Mutating a minibinder against a Halobacterium proteinase inhibitor

The target is an intracellular proteinase inhibitor from Halobacterium, or possibly one domain of it. The binding site consists mainly of a short stretch of strand and the loops on either side.

Target sequence: MLDASVTASVVDGDLELAFTVRNTGDEPVECSFRDGQRVDAVAERDDDSERDADEVWRYGDGRLFSMALGTETIPTGGEATFDATWHDPDPGEYRVRVWLAATDADASAETRVSVA

Starting binder, a helical protein of 78 residues: SVEEKFYYVYFTFKKYYLENPELFSEEMLEFYKLFEEQFKELVKLKKEDPKEFEFRAKKFIEEVRKFAKRHGLPIDLQ

Co-folded model of the target and the binder:
Amino acid sequence: MLDASVTASVVDGDLELAFTVRNTGDEPVECSFRDGQRVDAVAERDDDSERDADEVWRYGDGRLFSMALGTETIPTGGEATFDATWHDPDPGEYRVRVWLAATDADASAETRVSVA
Amino acid sequence: SVEEKFYYVYFTFKKYYLENPELFSEEMLEFYKLFEEQFKELVKLKKEDPKEFEFRAKKFIEEVRKFAKRHGLPIDLQ
Repeated sequence: MLDASVTASVVDGDLELAFTVRNTGDEPVECSFRDGQRVDAVAERDDDSERDADEVWRYGDGRLFSMALGTETIPTGGEATFDATWHDPDPGEYRVRVWLAATDADASAETRVSVA
Repeated sequence: SVEEKFYYVYFTFKKYYLENPELFSEEMLEFYKLFEEQFKELVKLKKEDPKEFEFRAKKFIEEVRKFAKRHGLPIDLQ
């Protein structure tokens, strides 16, 4: 069983995301990846509109990753942290959603962040 | 073909970088490093597994096009 959380902080004008996945089960969880991408993420404006918010940033777009297949194992009671950065975002309020880019495991988290 | 587009995209983007290296931010230089590495891997893959090459070369083409659009680069990668 995987549980997830994300923290967001602005460092030197960049939004740094730390995505943590925790294995709350009693067996190791092995996550399989098609390439070097470990996470993906989106940001949407957080304007309280009932309209669908436009996606203003997608981590995986316009990025290249190693073609190597990969695995990450999260031991029982353990955790893994994965990073993503949104370089130089415009000021604003955002909802940011991050998820594991694994083919055989699901974990996601959302946070709200203010960029000055 | 996918192969023709793959080489066109690679050399067009590479030409732009070589002519304008001072315009590349740190983020763009990190992309460029992977761009060169992935080109080499794809050339090798073409010899070893042409079907997998076509699948992954399409992805390479798409992501380089997206990168160029996101950064407003004045190059035609179609």

On the target, the site runs from loop residues Gly60, Asp61 and Gly62 through strand residues Arg63, Leu64 and Phe65 to Ser66 and Met67 in the next loop, and also includes Arg34 and His87. The binder meets it with its second and third helices. All structures and effects described here come from computation, and none has been measured in an experiment. Each design adds one mutation to the baseline, meaning the best design so far, and is compared with it.

What happens when the binder's third helix takes the mutation Arg56 to Tyr? The design ranks far worse than the starting binder. Arginine lies against the target's Met67, whereas with tyrosine the complex cannot be modelled reliably. A rigid ring may fit poorly where a flexible chain lay, but there are no dependable new contacts to check this against.

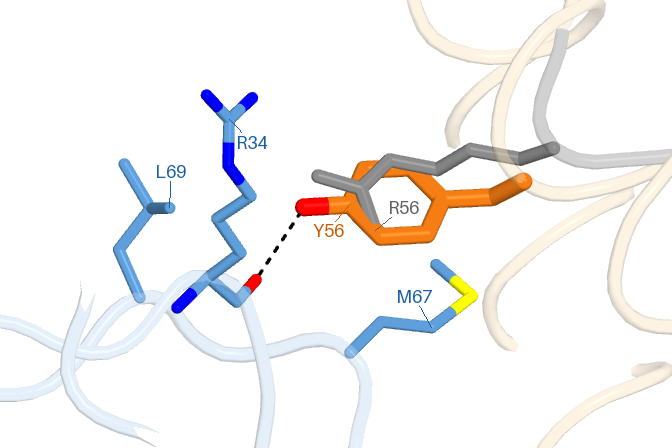
Binder Arg56 to Tyr, with the old side chain in gray, the new one in orange, and target residues Arg34, Met67 and Leu69 in blue. These views use one predicted model apiece and draw its polar contacts as dashes; some don't hold up in repeat predictions, and the text doesn't count them.

How does Glu41 to Phe, in the binder's second helix, fare? Predicted affinity rises, and this design becomes the baseline. Both side chains touch the target's Met67, but a nonpolar ring is probably a better partner for methionine than a carboxylate is. Elsewhere, binder Leu34 and Glu63 gain contact with target Phe65 and Leu64 respectively, while binder Phe31 loses touch with target Gly62.

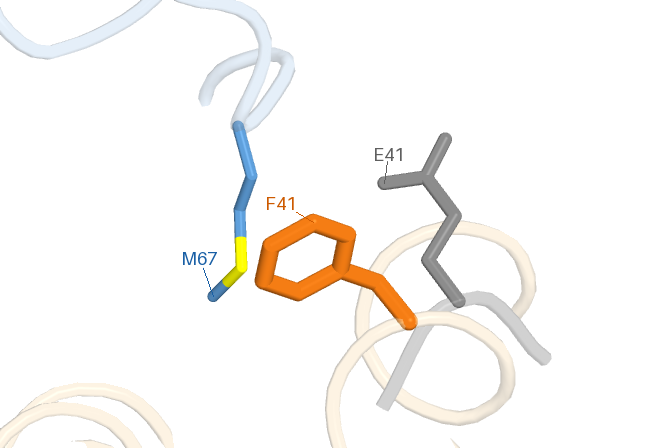
Binder Glu41 to Phe, shown with target Met67.

What does Phe31 to Tyr do in the same helix? It scores below the baseline. Either ring rests against the target's Arg63 and Leu64, so the contacts do not explain the difference. One possibility is that the added hydroxyl is partly buried without a hydrogen-bond partner.

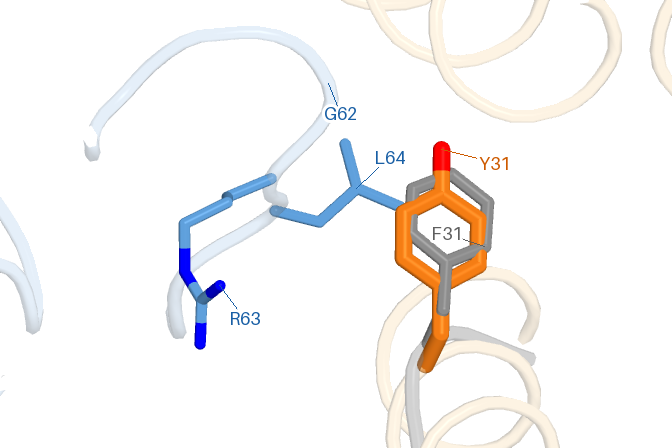
Binder Phe31 to Tyr, with target Gly62, Arg63 and Leu64.

What follows from Glu63 to Gln in the binder's third helix? The mutation is predicted to boost binding and is carried forward. Glutamate touches target Leu64 and hydrogen-bonds to the backbone of Gly62, but sits near the negative charge of Asp61. Glutamine keeps the Leu64 and Gly62 contacts and adds bonds to the backbone of target Gly60 and Arg63. The neutral amide probably helps both by removing repulsion and by offering a hydrogen-bond donor.

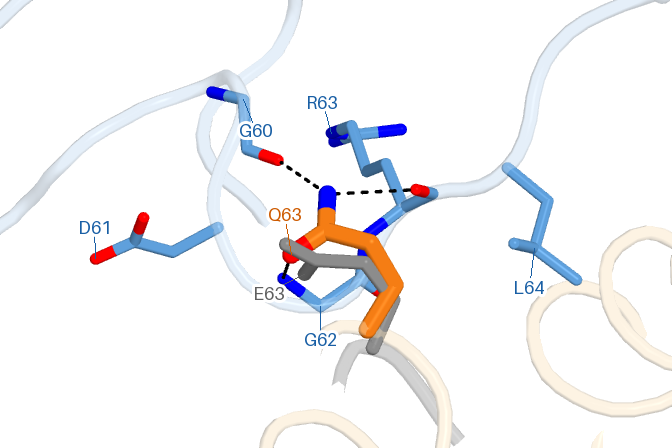
Binder Glu63 to Gln, with the target stretch from Gly60 to Leu64.

How does the binder respond to Glu27 to Tyr in its second helix? Predicted affinity falls. Glutamate only grazes the target's His87, while tyrosine lies against target Arg63 and hydrogen-bonds to it. However, binder Leu34 loses contact with target Phe65, and binder Arg70 loses its bond to the backbone of target Gly62. These losses may outweigh the local gain.

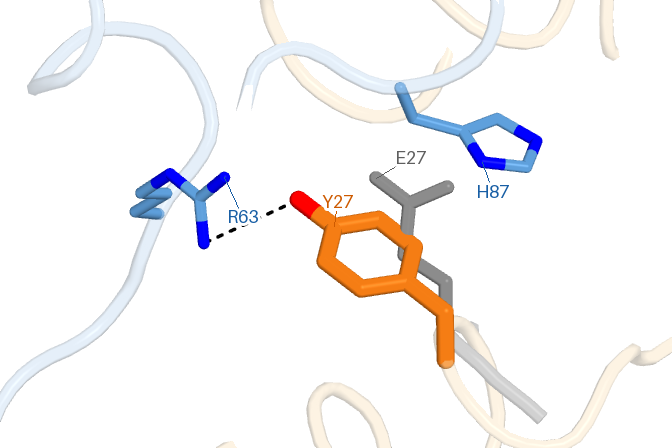
Binder Glu27 to Tyr, with target Arg63 and His87.

What about Phe67 to Lys in the binder's third helix? This design ranks worse. Lysine still covers the target's Gly62, but binder Phe31 parts from target Arg63, and binder Arg70 no longer bonds to the Gly62 backbone. Glycine leaves the main chain exposed, and that surface may suit a nonpolar neighbor better than a charged one.

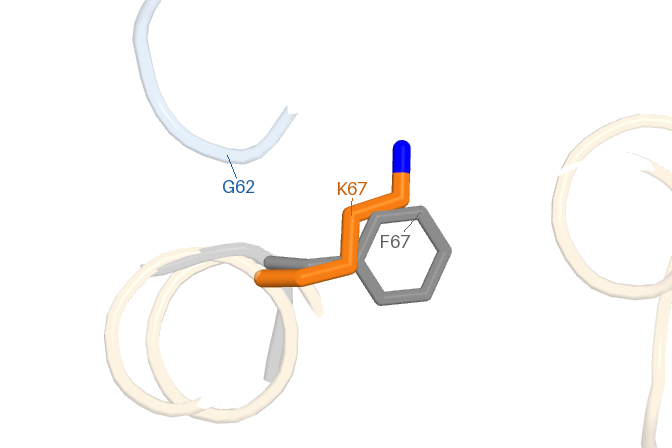
Binder Phe67 to Lys, shown with target Gly62.

Where does Leu42 to Ile, in the binder's second helix, place the design? It scores below the baseline. Leucine reaches the target's Met67, while isoleucine makes no lasting contact with the target, perhaps because it branches closer to the backbone. A salt bridge appears between binder Arg56 and target Asp35, but it seems not to compensate.

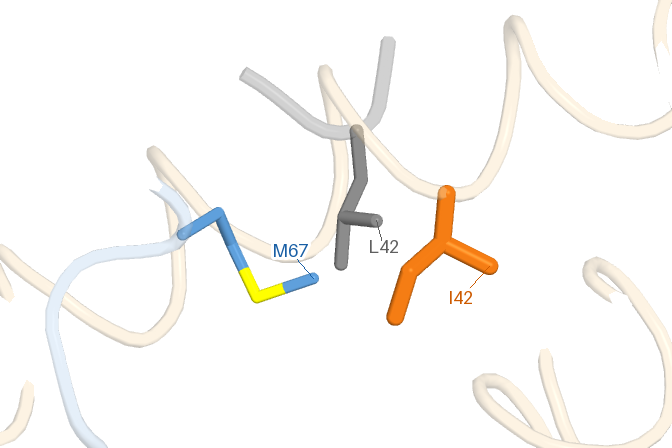
Binder Leu42 to Ile, shown with target Met67.

What is the effect of Arg70 to Tyr in the binder's third helix? Predicted affinity falls sharply. Arginine hydrogen-bonds to the backbone of target Asp61 and Gly62, and the tyrosine design has no trustworthy placement on the target. Arginine's reach and its spread of donor groups are plausibly what this loop needs.

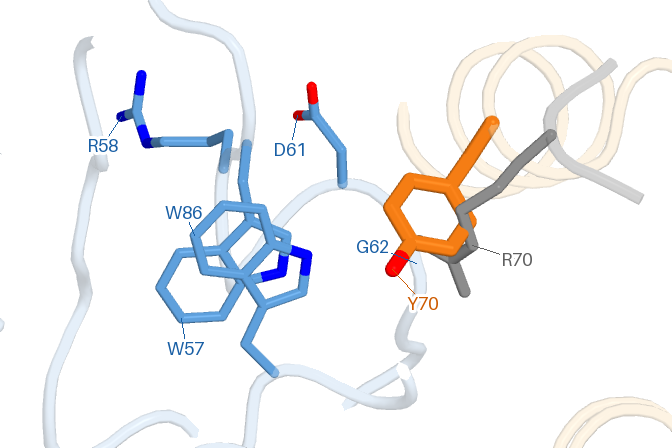
Binder Arg70 to Tyr, with target Trp57, Arg58, Asp61, Gly62 and Trp86.

How does Phe41 to Tyr, in the binder's second helix, compare? It is predicted to diminish binding, so phenylalanine stays. The ring remains against the target's Met67, but binder Leu34 loses its contact with target Phe65. Since glutamate also ranks below phenylalanine here, the position appears to prefer a wholly nonpolar side chain.

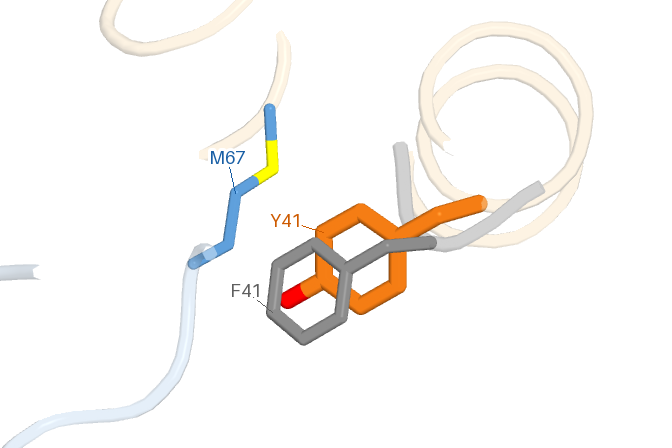
Binder Phe41 to Tyr, shown with target Met67.

What comes of Phe31 to Leu in the same helix? The design ranks far worse. Phenylalanine lies across the target's Arg63 and Leu64, and with leucine no reliable binding arrangement emerges. Taken with the tyrosine result, this suggests that being hydrophobic is not enough, and that a flat ring without a polar tip fits best.

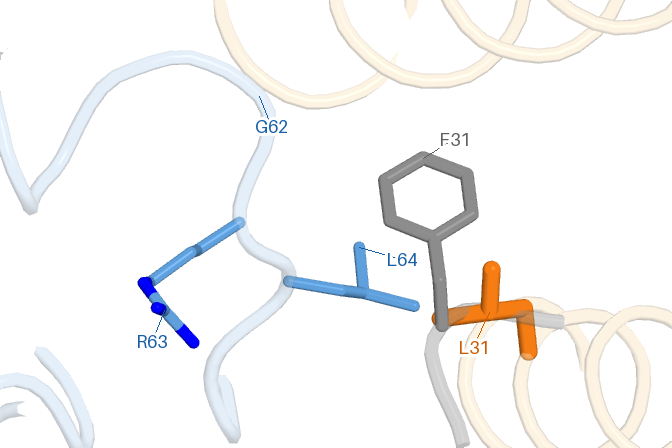
Binder Phe31 to Leu, with target Gly62, Arg63 and Leu64.

And Leu42 to Tyr, also in the binder's second helix? Predicted affinity falls. Tyrosine touches the target's Met67 just as leucine does, so the contacts alone give no reason. With isoleucine also scoring lower, leucine's particular size and shape may be what matters.

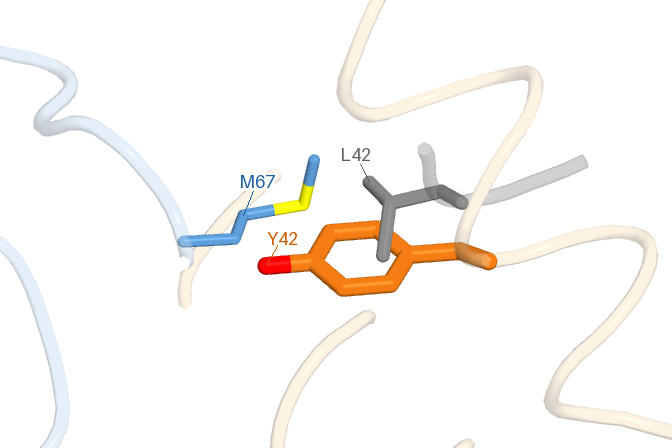
Binder Leu42 to Tyr, shown with target Met67.

What does Gln38 to Asn do in that helix? It scores above the baseline and takes its place. Both amides hydrogen-bond to the backbone of target Phe65 and touch Met67, but asparagine gives up glutamine's contact with target Leu64. No new contact accounts for the gain. The shorter side chain may make the same bond while sacrificing less freedom of movement.

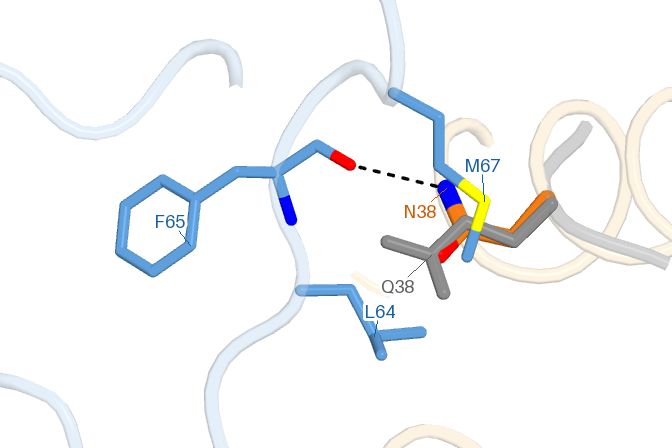
Binder Gln38 to Asn, with target Leu64, Phe65 and Met67.

How does Glu3 to Leu, in the binder's first helix, fare? The design ranks about the same, and the mutation is not kept. Neither side chain is in steady contact with the target, which probably explains why trading a charge for a hydrophobic group matters so little.

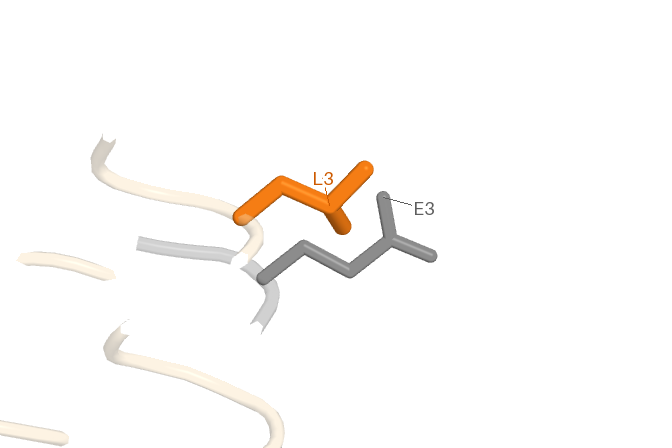
Binder Glu3 to Leu, with no target residue near enough to draw.

What happens with Gln63 to Glu, which restores the starting residue in the binder's third helix? The reversal is predicted to diminish binding. Glutamate keeps the bond to the backbone of target Gly62, but loses those to Gly60 and Arg63, along with the packing against Arg63 and Leu64. It also returns a negative charge to the vicinity of target Asp61. The preference for the amide therefore holds with binder Asn38 in place.

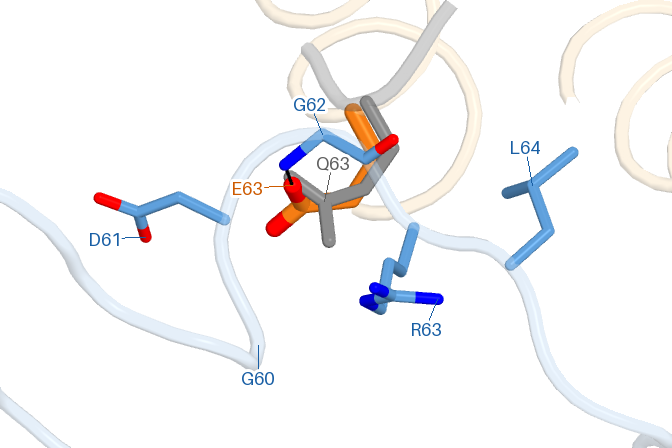
Binder Gln63 to Glu, with the target stretch from Gly60 to Leu64.

What about Glu22 to His, in a loop of the binder? Predicted affinity is essentially unchanged, and the baseline stands. The position has no persistent partner on the target before or after, so its chemistry probably has little bearing on the interface.

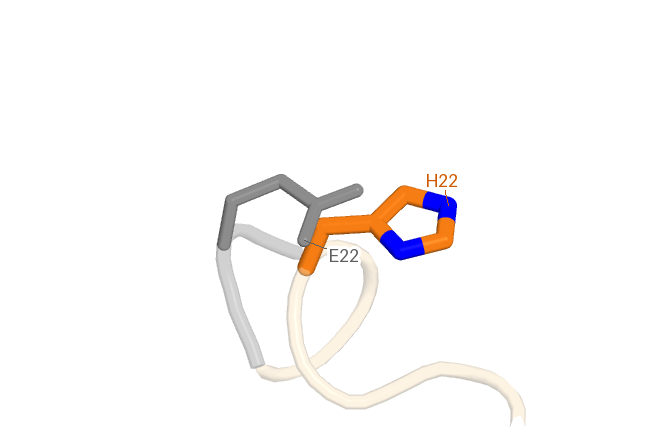
Binder Glu22 to His, with no target residue close enough to show.

Where does Phe67 to Met, in the binder's third helix, place the design? It scores about level with the baseline, so phenylalanine is retained. The new methionine rests on the target's Gly62 as the ring does. Set beside the lysine result, this suggests that the position needs nonpolar cover, which does not have to be aromatic.

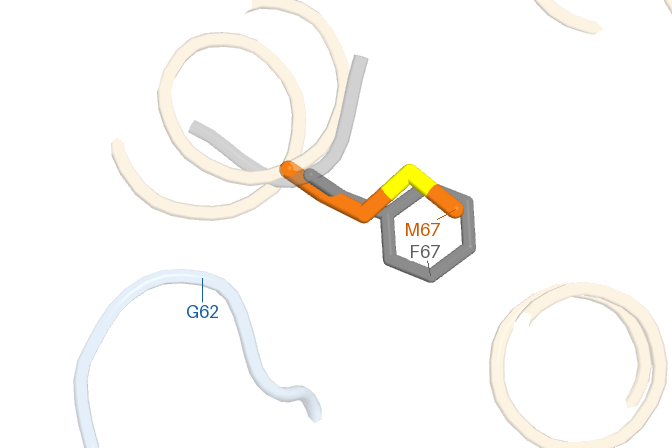
Binder Phe67 to Met, shown with target Gly62.

What follows from Arg65 to Gln in the same helix? The ranking hardly moves, and the mutation is left out. Neither residue holds a contact with the target. Binder Arg56 gains a hydrogen bond to the backbone of target Arg34, but this brings no evident benefit.

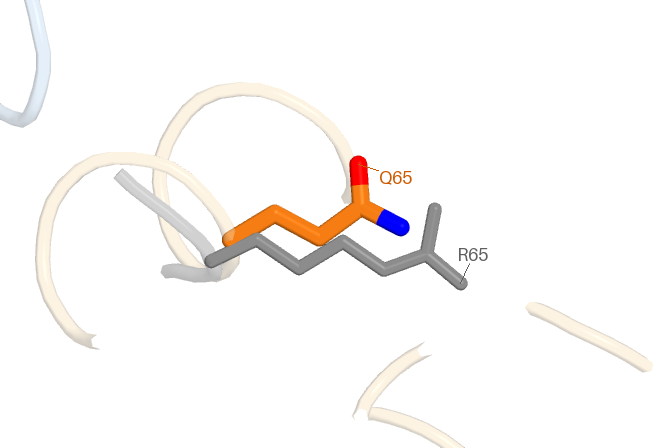
Binder Arg65 to Gln, with no target residue within drawing range.

How does the binder respond to Gln63 to Val in its third helix? Predicted affinity falls steeply. Valine touches the target's Gly62, Arg63 and Leu64, but its side chain cannot make glutamine's hydrogen bonds to the backbone. Binder Phe31, Lys66 and Phe67 also lose their packing against target Arg63, Asp61 and Gly62 respectively. Glutamine's bonds may thus help seat the surrounding interface.

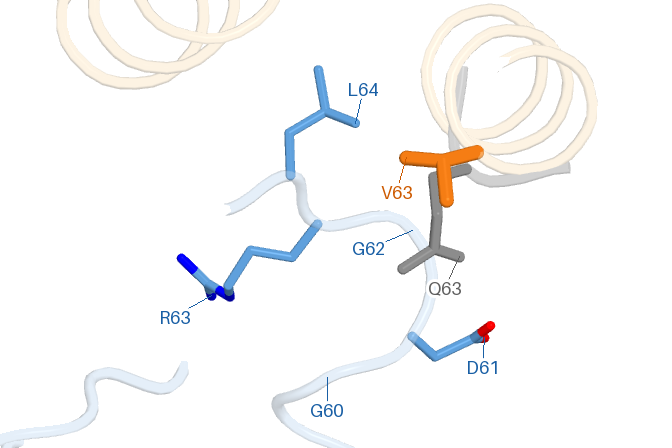
Binder Gln63 to Val, with the target stretch from Gly60 to Leu64.

What is the effect of Gln63 to Lys at that binder position? The design ranks worse. Lysine bonds to the backbone of target Gly60 and Arg63 and touches Leu64, but it misses the bond to Gly62, and neither it nor binder Phe31 packs against Arg63. A positive charge might seem attractive near target Asp61, yet the amide's fit to the backbone appears to count for more.

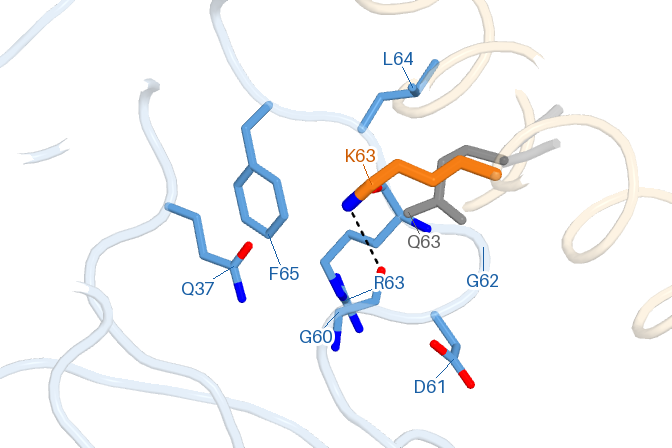
Binder Gln63 to Lys, with target Gln37 and the stretch from Gly60 to Phe65.

The best design overall carries Glu41 to Phe, Glu63 to Gln and Gln38 to Asn. It ranks far better than the starting binder, and its interface is predicted with confidence.

Final sequence: SVEEKFYYVYFTFKKYYLENPELFSEEMLEFYKLFEENFKFLVKLKKEDPKEFEFRAKKFIEQVRKFAKRHGLPIDLQ

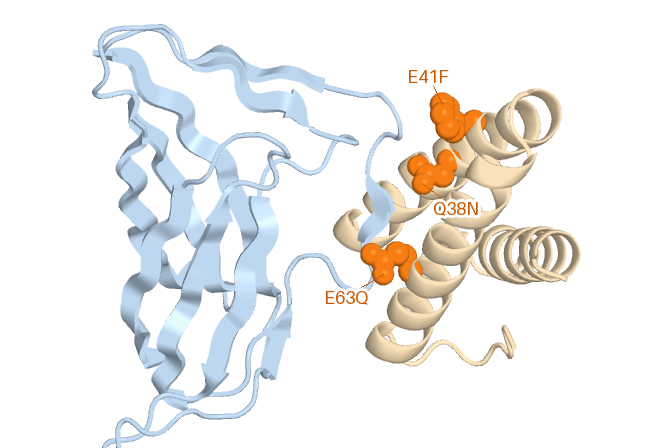
The whole final complex, with the target in pale blue, the binder in pale orange, and the side chains that differ from the start as orange spheres.

The predictions favor a binder that hydrogen-bonds to the target's exposed backbone and surrounds its Leu64 and Met67 with well-fitted nonpolar groups. On the polar side, they favor glutamine at binder position 63 for the backbone of target Gly60, Gly62 and Arg63, arginine at position 70 for that of Asp61 and Gly62, and the short amide of asparagine at position 38 for that of Phe65. Binder Lys66 adds a salt bridge to target Asp61, though no mutation tests its worth.

For packing, the predictions favor phenylalanine at binder position 31 against target Arg63 and Leu64, and binder Phe41, Leu42 and Arg56 around target Met67. Either phenylalanine or methionine serves at binder position 67, over target Gly62. Binder Leu34 and Phe60 also meet target Leu64 but remain untested, and the mutations tried away from the interface make little difference.

The choices predicted to cost the binder most are tyrosine at 56 or 70, leucine at 31 and valine at 63. Also disfavored are glutamate or lysine at 63, lysine at 67, isoleucine at 42, and tyrosine at 27, 31, 41 or 42. In these models, the target rewards a side chain whose length, shape and polarity match its patch of the site more than one that simply adds bulk or a new contact.